Designing an antibody Fv against a DUF4232 domain-containing protein

The target is a DUF4232 domain-containing protein from Luteipulveratus, possibly a single domain of it, and its residues carry no prefix: MGYREMVITATNVGPVRCTLTGHATLALADENGGAIKGQQLPRVPMMDDKLVAAERHRLAPGKSAQVYLAWRGESAIAGLPQVKSLRMIATKGSALAPVTLTAHSLPIDIVQGSTFAISGWRAVPERH

The starting Fv has heavy (H:) and light (L:) chains, each numbered sequentially: VH: QVQLQQSGAELVKPGASVKLSCKASGYTFTNDEINWVRQRPEQGLEWIGWIIVRRGYAQYNEKFKGKATLTTDTSSSTAYMQLSRLTSEDSAVYFCARINNYTNFLYWGQGTLVTVSA VL: DIVMTQSPATLSVTPGDRVSLSCRASQSVSHRLHWYQQKSHESPRLLIKYITSLESGIPSRFSGSGSGSDFTLSINSVEPEDVGVYYCQNSNLFYWTFGAGTKLELK

Predicted starting complex, target first:
């Protein structure tokens, strides 16, 4: 299985509206906290015909937005450290914050020198 | 074993469209993606695009946007490529190919010859 | 976009020769550089994946090397069955790019 993606959801747990501006940036780390450096692309193929420019998403308390992280699984050829934790700068100027991974999350087998992509922020689809 | 079986040769007139097929077997079709490659007579390989079967999402080489349209039919484990507004420059062999667990093309169809002739 | 440039376009050889086929990328690429062989009237065949790794069933006379933007396919001692066209390929997350190929022929 080559192409892989996951959804990252951010929820405003504060008492006031916040704004997500621009493009999120990921920081990837191995089991020892060492950085795993790769090329981060600003588009995921299924999302958009154009690069995501400074988009603005306003989030009321309790509301969520999401991005897609995309990569290709290459763990079989890598003797290199694997991603064990993710941190994110959600919007320009934000602090680097951890991304919570569940026990059922797909392995993020991004290795040193890999290419990965993160989409622009999207509203969480509403169920009818 | 993984196999990609392509449709037979096509002889078509300029301006027409053609729909080529690539039937997959030996793996779970919906979990993967299919790539398409063109080879014009006496020329090299050109990557056309790929389609993620499960999502139906296609990504194209810019050169082929508007020329090629990729689709799938999961009930028959078949990928399709429609080529539109054909000209003599579109005469070529067209391959479908599948990556393995890596980014290389390990599995190839046998190719479909398309000849565009007035 | 990455352009893959292969040289020479045609290489005429005698069986037993050691040959080297060049592939150069327009910018530095990751480890995702692969080599294919295409014999007349056949589909391409994967020879080498990830710069240096031989695909199963490929004779050990084939080897790959290189890094950054410059890559080489070597055939230690050419056999008559090696006649064909050799393509390098780079891929990223969303795109694949082939070189124009090097035709290997017997003199």
């Amino acid at each position: 299985m080559g192409y892989r993606e996951m959804v990252i959801t951010a929820t405003n747990v504060g008492p006031v509206r916040c704004t997500l501006t621009g493009h999120a940036t990921l920081a990837l780390a191995d089991e020892n906290g060492g950085a795993i450096k790769g090329q981060q692309l600003p588009r995921v193929p299924m999302m958009d015909d154009k690069l995501v420019a400074a988009e603005r998403h306003r989030l009321a308390p309790g509301k969520s937005a999401q991005v897609y992280l995309a990569w290709r699984g290459e763990s079989a050829i890598a003797g290199l450290p694997q991603v064990k934790s993710l941190r994110m700068i959600a919007t320009k100027g934000s602090a680097l914050a951890p991304v919570t991974l569940t026990a059922h999350s797909l392995p993020i087998d991004i290795v040193q020198g890999s290419t990965f992509a993160i989409s622009g922020w999207r509203a969480v689809p509403e169920r009818h | 074993q993984v196999q990609l079986q392509q449709s037979g040769a096509e002889l078509v007139k300029p301006g027409a469209s053609v729909k080529l097929s690539c039937k997959a077997s030996g793996y779970t079709f919906t979990n993967d993606e299919i790539n398409w490659v063109r080879q014009r007579p006496e020329q090299g390989l050109e990557w056309i695009g790929w389609i993620i079967v499960r999502r139906g999402y296609a990504q194209y080489n810019e050169k082929f946007k508007g020329k090629a349209t990729l689709t799938t039919d999961t009930s028959s484990s078949t990928a399709y490529m429609q080529l539109s507004r054909l000209t003599s420059e579109d005469s070529a062999v067209y391959f479908c190919a599948r990556i393995n667990n890596y980014t290389n093309f390990l599995y190839w169809g046998q190719g479909t010859l398309v000849t565009v002739s007035a | 976009d990455i352009v893959m440039t292969q040289s020479p376009a045609t290489l005429s050889v005698t069986p037993g020769d050691r040959v080297s086929l060049s592939c150069r990328a327009s910018q530095s690429v990751s480890h995702r550089l692969h080599w294919y062989q295409q014999k007349s009237h056949e589909s391409p065949r994967l020879l080498i994946k990830y710069i240096t790794s031989l695909e199963s069933g490929i004779p050990s006379r084939f080897s790959g090397s290189g890094s950054g933007s410059d890559f080489t396919l070597s055939i230690n001692s050419v056999e008559p069955e090696d006649v064909g066209v050799y393509y390098c390929q780079n891929s990223n997350l969303f795109y694949w790019t082939f070189g124009a190929g090097t035709k290997l022929e017997l003199k």

Every structure and binding effect described here is a computational prediction, not a measurement.

1. Does swapping H:tyrosine 102 to methionine and L:leucine 93 to phenylalanine make the binder stickier? No, it is predicted to be about equally sticky. In CDR-H3, methionine rests against Ala76 as tyrosine did. In CDR-L3, phenylalanine keeps Trp71, Arg72 and Phe116 but trades Ala70 and Ala117 for Thr115, apparently an even exchange. The starting design remains the baseline.

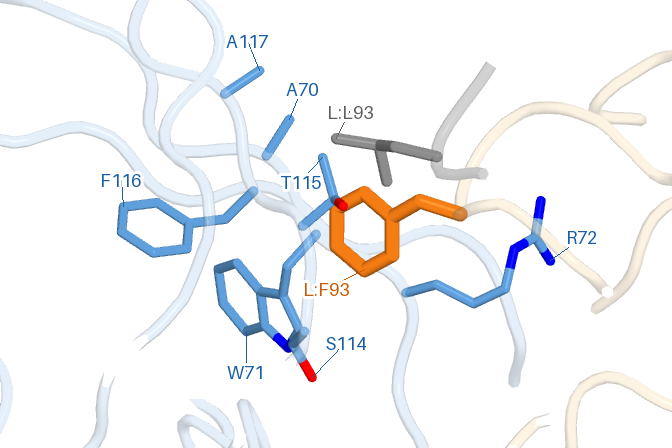
L:Leu93 to phenylalanine near Trp71, Arg72 and Phe116, with the old side chain gray, the new one orange and target residues blue. Each close-up shows one of several predicted models, with close polar atoms joined by dashes; only those that persist from model to model count as bonds in the text.

2. After swapping H:arginine 55 to valine and L:arginine 32 to threonine, does the binder bind more or less avidly? Less avidly, the model suggests. These arginines, in CDR-H2 and CDR-L1, form salt bridges with Glu5 and Glu74 respectively. Short, neutral side chains cannot replace those bridges, a plausible cause, though the mutant has no reliable modelled position to inspect. The baseline stays.

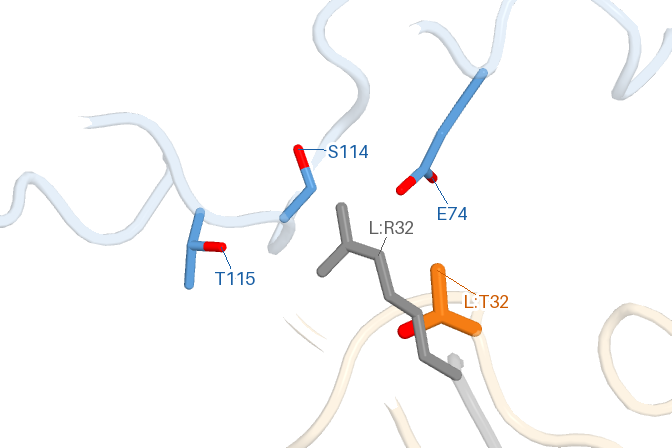
L:Arg32 to threonine, with Glu74, Ser114 and Thr115.

3. Do H:tyrosine 57 to serine and L:asparagine 92 to proline leave binding better or worse? Neither; predicted binding is about equal. Serine gives up the CDR-H2 tyrosine's contact with Met46, while proline in CDR-L3 only grazes Arg72, as asparagine did. L:His31 gains packing against Glu74 and Ile77, which may compensate. Neither swap is kept.

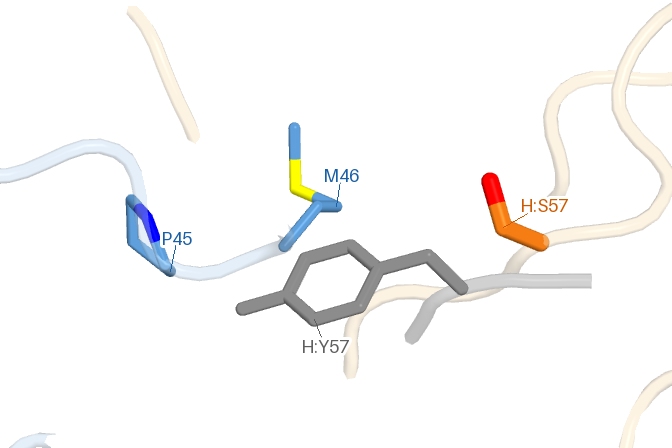
H:Tyr57 to serine, beside Pro45 and Met46.

4. Does swapping L:serine 30 to threonine and L:arginine 32 to lysine make the binder stickier? No, it is computed to be about as sticky. Both CDR-L1 swaps preserve the existing chemistry: threonine brushes Gly113 as serine did, and lysine's positive charge maintains the salt bridge to Glu74. The baseline is unchanged.

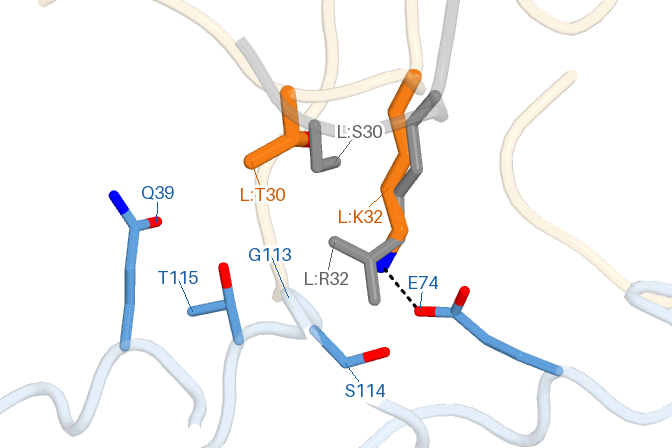
L:Ser30 to threonine and L:Arg32 to lysine, near Glu74, Gly113 and Ser114.

5. With L:arginine 32 to tyrosine and L:tyrosine 50 to lysine, is binding more or less avid? Apparently neither; the prediction looks unchanged. L:Tyr32 replaces the Glu74 salt bridge with a hydrogen bond, suggesting that a charge is optional there. In CDR-L2, lysine loses the old tyrosine's hydrogen bond to Glu74 and its contact with Ile77. The swaps could be offsetting each other, and neither is adopted.

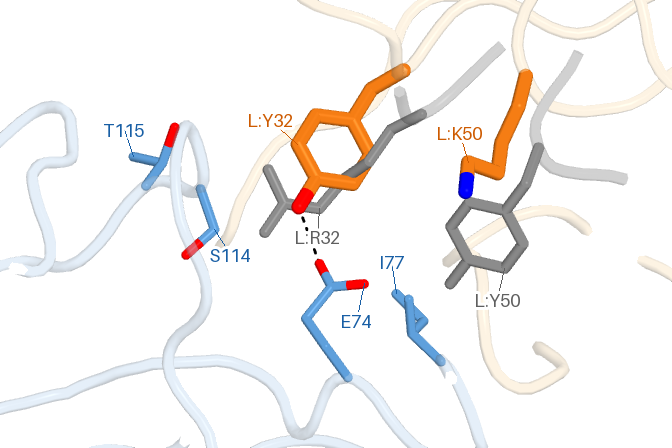
L:Arg32 to tyrosine and L:Tyr50 to lysine, around Glu74 and Ile77.

6. Do H:glutamate 33 to tryptophan and L:tryptophan 96 to tyrosine leave binding better or worse? Far worse, by prediction. Both original residues engage Arg72, the CDR-H1 glutamate through a salt bridge and the CDR-L3 tryptophan through packing. Replacing the acid with a bulky neutral ring may disrupt this site, but the mutant cannot be placed with confidence and the blame cannot be divided. The baseline holds.

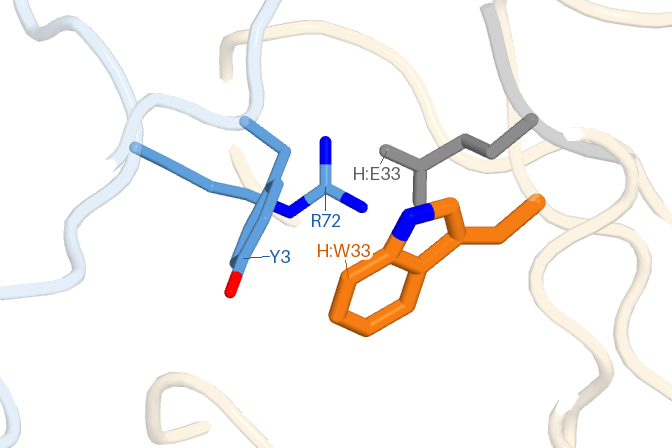
H:Glu33 to tryptophan, with Tyr3 and Arg72.

7. Does swapping H:arginine 54 to phenylalanine and L:arginine 32 to tyrosine make the binder stickier? Yes, much stickier in the model. L:Tyr32 exchanges the salt bridge for hydrogen bonds to Glu74 and the Thr115 backbone, and lies against both residues. H:54, in CDR-H2, makes no lasting target contact before or after.

The binder also shifts. H:Trp50 reaches Pro45, H:Ile99 meets Gly2 and H:Asn101 forms a backbone hydrogen bond with Arg4, while L:Leu93 releases Arg72 and L:Phe94 leaves Ala117. The same L:Tyr32 brought no gain when paired with L:Lys50, so neither swap can take sole credit. This mutant becomes the baseline.

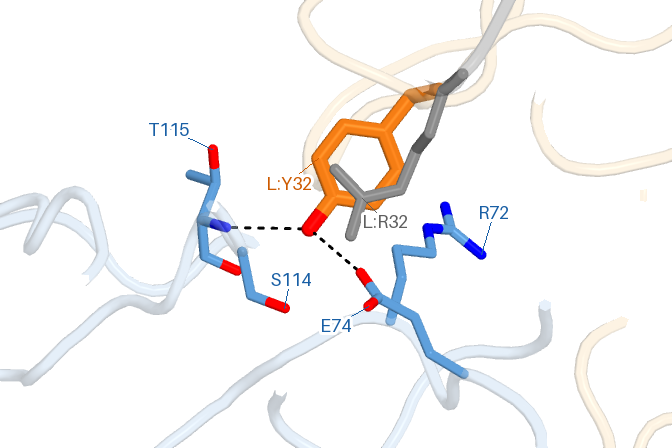
L:Arg32 to tyrosine, among Arg72, Glu74, Ser114 and Thr115.

8. After H:arginine 55 to asparagine and L:leucine 93 to asparagine, does the binder hold on more or less avidly? Far less avidly, the prediction says. H:Asn55 loses the salt bridge and hardly reaches Glu5. Polar L:Asn93 abandons leucine's contacts with Tyr3, Ala70, Trp71 and Phe116, a largely hydrophobic patch, and merely skims Thr115. Either loss could explain the drop, and both swaps are discarded.

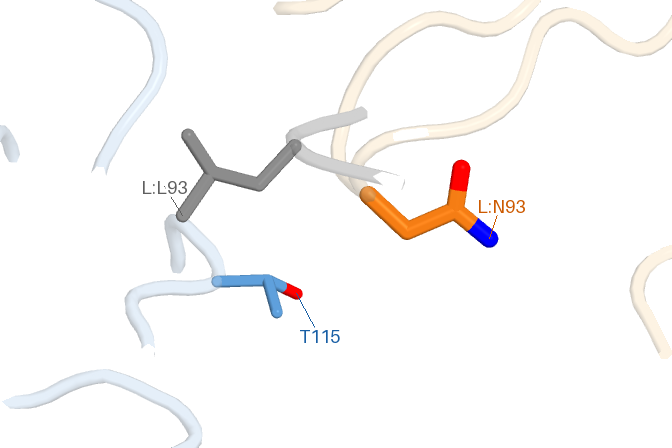
L:Leu93 to asparagine near Thr115, with the old binder laid onto the new pose.

9. Do L:serine 91 to aspartate and L:phenylalanine 94 to tyrosine leave binding better or worse? Better, as computed. Both sit in CDR-L3. Aspartate presses against Arg72, which serine scarcely met; the charges are complementary, though no salt bridge is modelled. Tyrosine keeps the ring's contacts with Arg43 and Pro45, adds Leu41 and hydrogen-bonds to the Arg43 backbone, as its hydroxyl allows. These gains seem to outweigh small losses at Arg4 and Thr115, and both swaps enter the baseline.

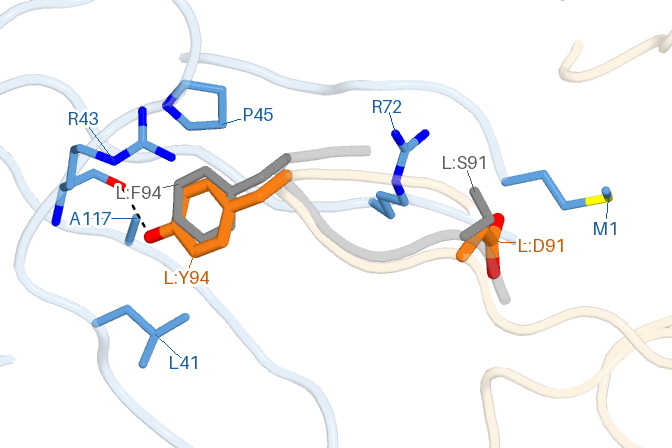
L:Ser91 to aspartate and L:Phe94 to tyrosine, with Leu41, Arg43, Pro45 and Arg72.

10. Does swapping H:tyrosine 102 to glycine and H:asparagine 104 to threonine make the binder stickier? No, predicted stickiness is about the same. Glycine drops the contact with Leu106, and threonine loses asparagine's hydrogen bonds to Glu74 and the backbones of Gly2 and Gly73. L:Ser53 gains a bond to the Ala76 backbone, but the contacts do not really explain why these CDR-H3 losses cost so little. The baseline stays.

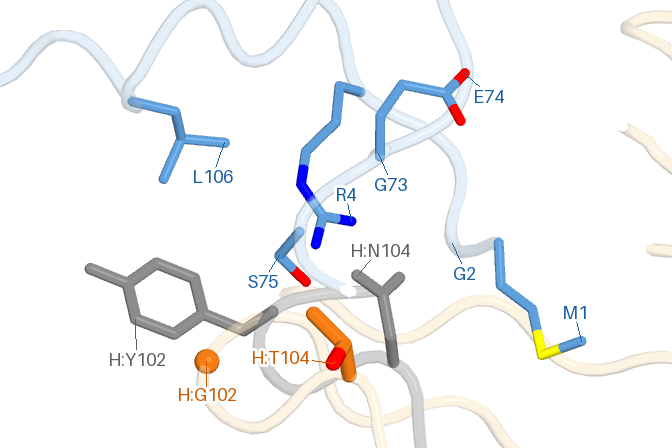
H:Tyr102 to glycine and H:Asn104 to threonine, near Gly2, Gly73, Glu74 and Leu106.

11. With H:asparagine 104 to valine and L:tyrosine 50 to arginine, is binding more or less avid? Much less avid, the model indicates. Valine forfeits asparagine's hydrogen bonds, but threonine lost them too without evident harm. Arginine gains a salt bridge to Glu74 and retains Ile77, yet gives up tyrosine's packing and backbone hydrogen bond at Met1. H:Ile99 also leaves Met1, and Arg72 switches its salt bridge from H:Glu33 to L:Asp91. This wider rearrangement may be the cost, and neither swap is kept.

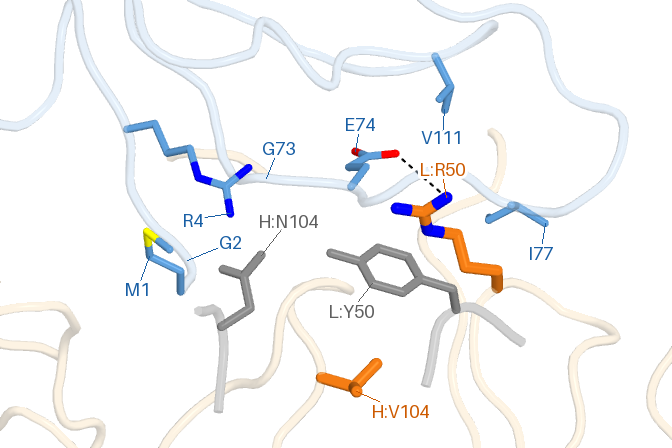
H:Asn104 to valine and L:Tyr50 to arginine, around Met1, Gly2, Glu74 and Ile77.

12. Do H:glutamate 33 to aspartate and L:lysine 49 to tyrosine leave binding better or worse? Worse, according to the prediction. The shorter acid retains both the Arg72 salt bridge and the hydrogen bond to the Tyr3 backbone. The visible loss is at framework position L:49, where lysine lies along Met1 and pairs with Glu74, whereas tyrosine only brushes Met1. That makes L:49 the likelier cause, though it is not tested alone. The baseline stands.

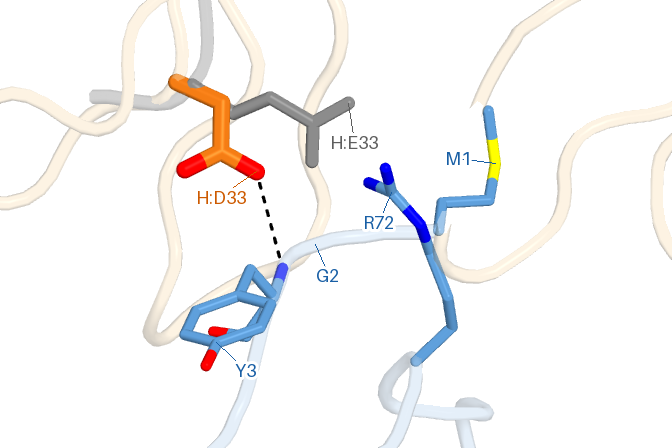
H:Glu33 to aspartate, with Tyr3 and Arg72.

13. Does swapping H:leucine 106 to valine and L:leucine 93 to proline make the binder stickier? No, it is predicted to be far less sticky. H:Leu106, in CDR-H3, only just reaches Met1, but L:Leu93 nestles among Tyr3, Pro45, Trp71, Thr115, Phe116 and Ala117. Proline has less reach and constrains the backbone, making it the stronger suspect, although no dependable binding arrangement emerges to confirm this. Both swaps are dropped.

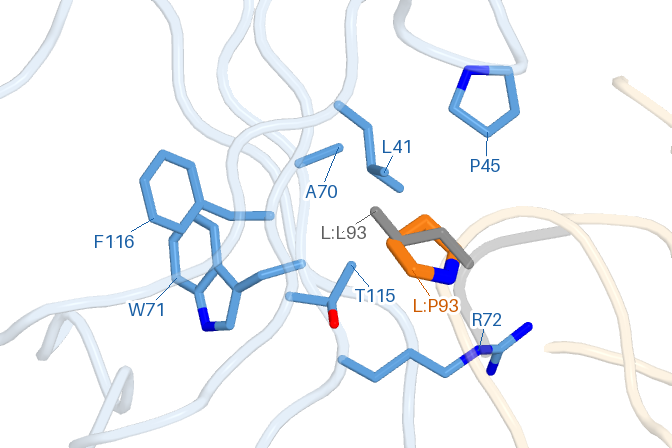
L:Leu93 to proline, near Pro45, Trp71, Thr115 and Phe116.

14. After H:glutamate 33 to isoleucine and H:arginine 55 to tryptophan, is binding more or less avid? Less avid, it seems from the model. Isoleucine leans on Tyr3 but loses the hydrogen bond to its backbone and the Arg72 salt bridge. Tryptophan keeps Met46, adds Tyr68 and replaces the Glu5 salt bridge with a hydrogen bond. Extra hydrophobic contact apparently does not repay the lost charge pairs, so the baseline remains.

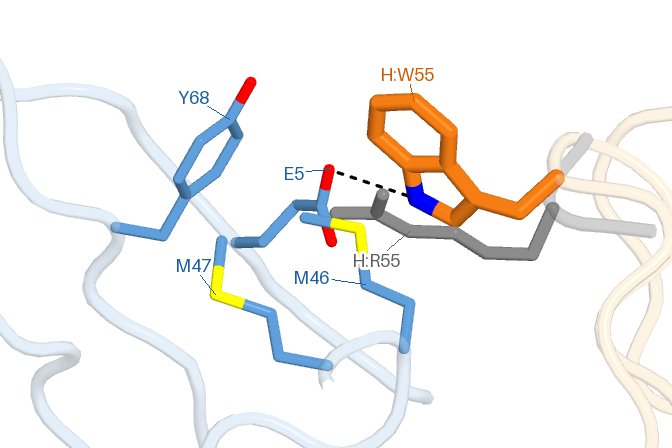
H:Arg55 to tryptophan, beside Glu5, Met46 and Tyr68.

15. Do H:tyrosine 102 to arginine and L:leucine 93 to phenylalanine leave binding better or worse? Worse, in the computed result. Arginine loses Leu106 and sits at the edge of Arg4, a like charge. Phenylalanine gains Leu41, Ala70 and Arg72 but surrenders Tyr3 and Phe116. Glycine was tolerated at H:102, and phenylalanine at L:93 before the binder shifted, so charge repulsion or a poorer ring fit in the present pose could be responsible. Neither swap is kept.

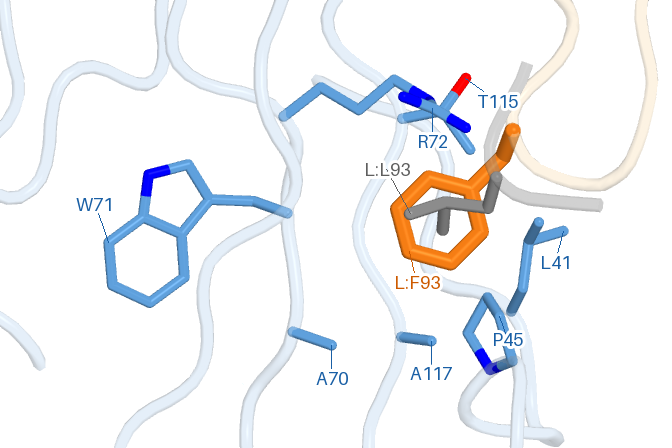
L:Leu93 to phenylalanine, among Leu41, Pro45, Ala70, Trp71 and Arg72.

The best design overall is mutant 9, carrying H:Phe54, L:Tyr32, L:Asp91 and L:Tyr94. It is predicted to bind far better than the start, with moderate confidence in its interface: VH: QVQLQQSGAELVKPGASVKLSCKASGYTFTNDEINWVRQRPEQGLEWIGWIIVFRGYAQYNEKFKGKATLTTDTSSSTAYMQLSRLTSEDSAVYFCARINNYTNFLYWGQGTLVTVSA VL: DIVMTQSPATLSVTPGDRVSLSCRASQSVSHYLHWYQQKSHESPRLLIKYITSLESGIPSRFSGSGSGSDFTLSINSVEPEDVGVYYCQNDNLYYWTFGAGTKLELK

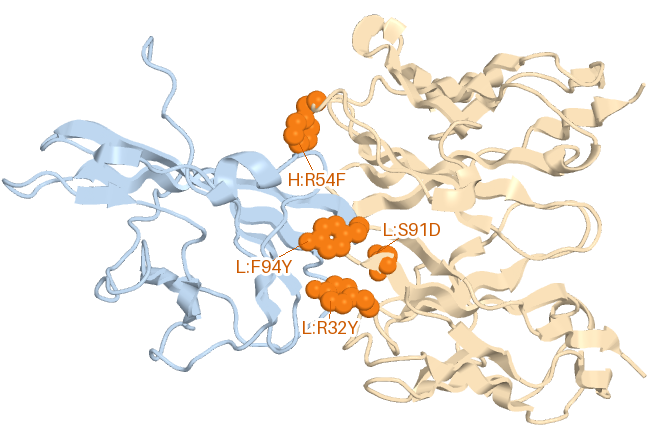
The whole final complex, with the target pale blue, the binder pale orange and side chains that differ from the start as orange spheres.

What does this target want from a binder? Because the swaps all come in pairs, preferences at single positions are inferences. The predictions favor opposite charges facing its charged residues: H:Glu33 at Arg72, with L:Asp91 nearby, H:Arg55 at Glu5 and L:Lys49 at Glu74. They favor leucine at L:93, against the patch around Tyr3, Trp71 and Phe116. Tyrosines at L:32, L:50 and L:94 combine packing with hydrogen bonds to the backbone of Thr115, Met1 and Arg43 respectively. H:Trp50 and H:Ile52 supply further hydrophobic cover over Tyr3 and Met46, though neither is varied. H:Phe54 belongs to the largest gain but has no clear contact role.

The predictions argue against neutralizing H:33, H:55 or L:49, and against asparagine or proline at L:93. H:102 and H:104 tolerate some change, but arginine at the former and valine at the latter appear only in weaker mutants. Adding a salt bridge at L:50 or more packing at H:55 does not ensure better predicted binding when established contacts are lost along the way.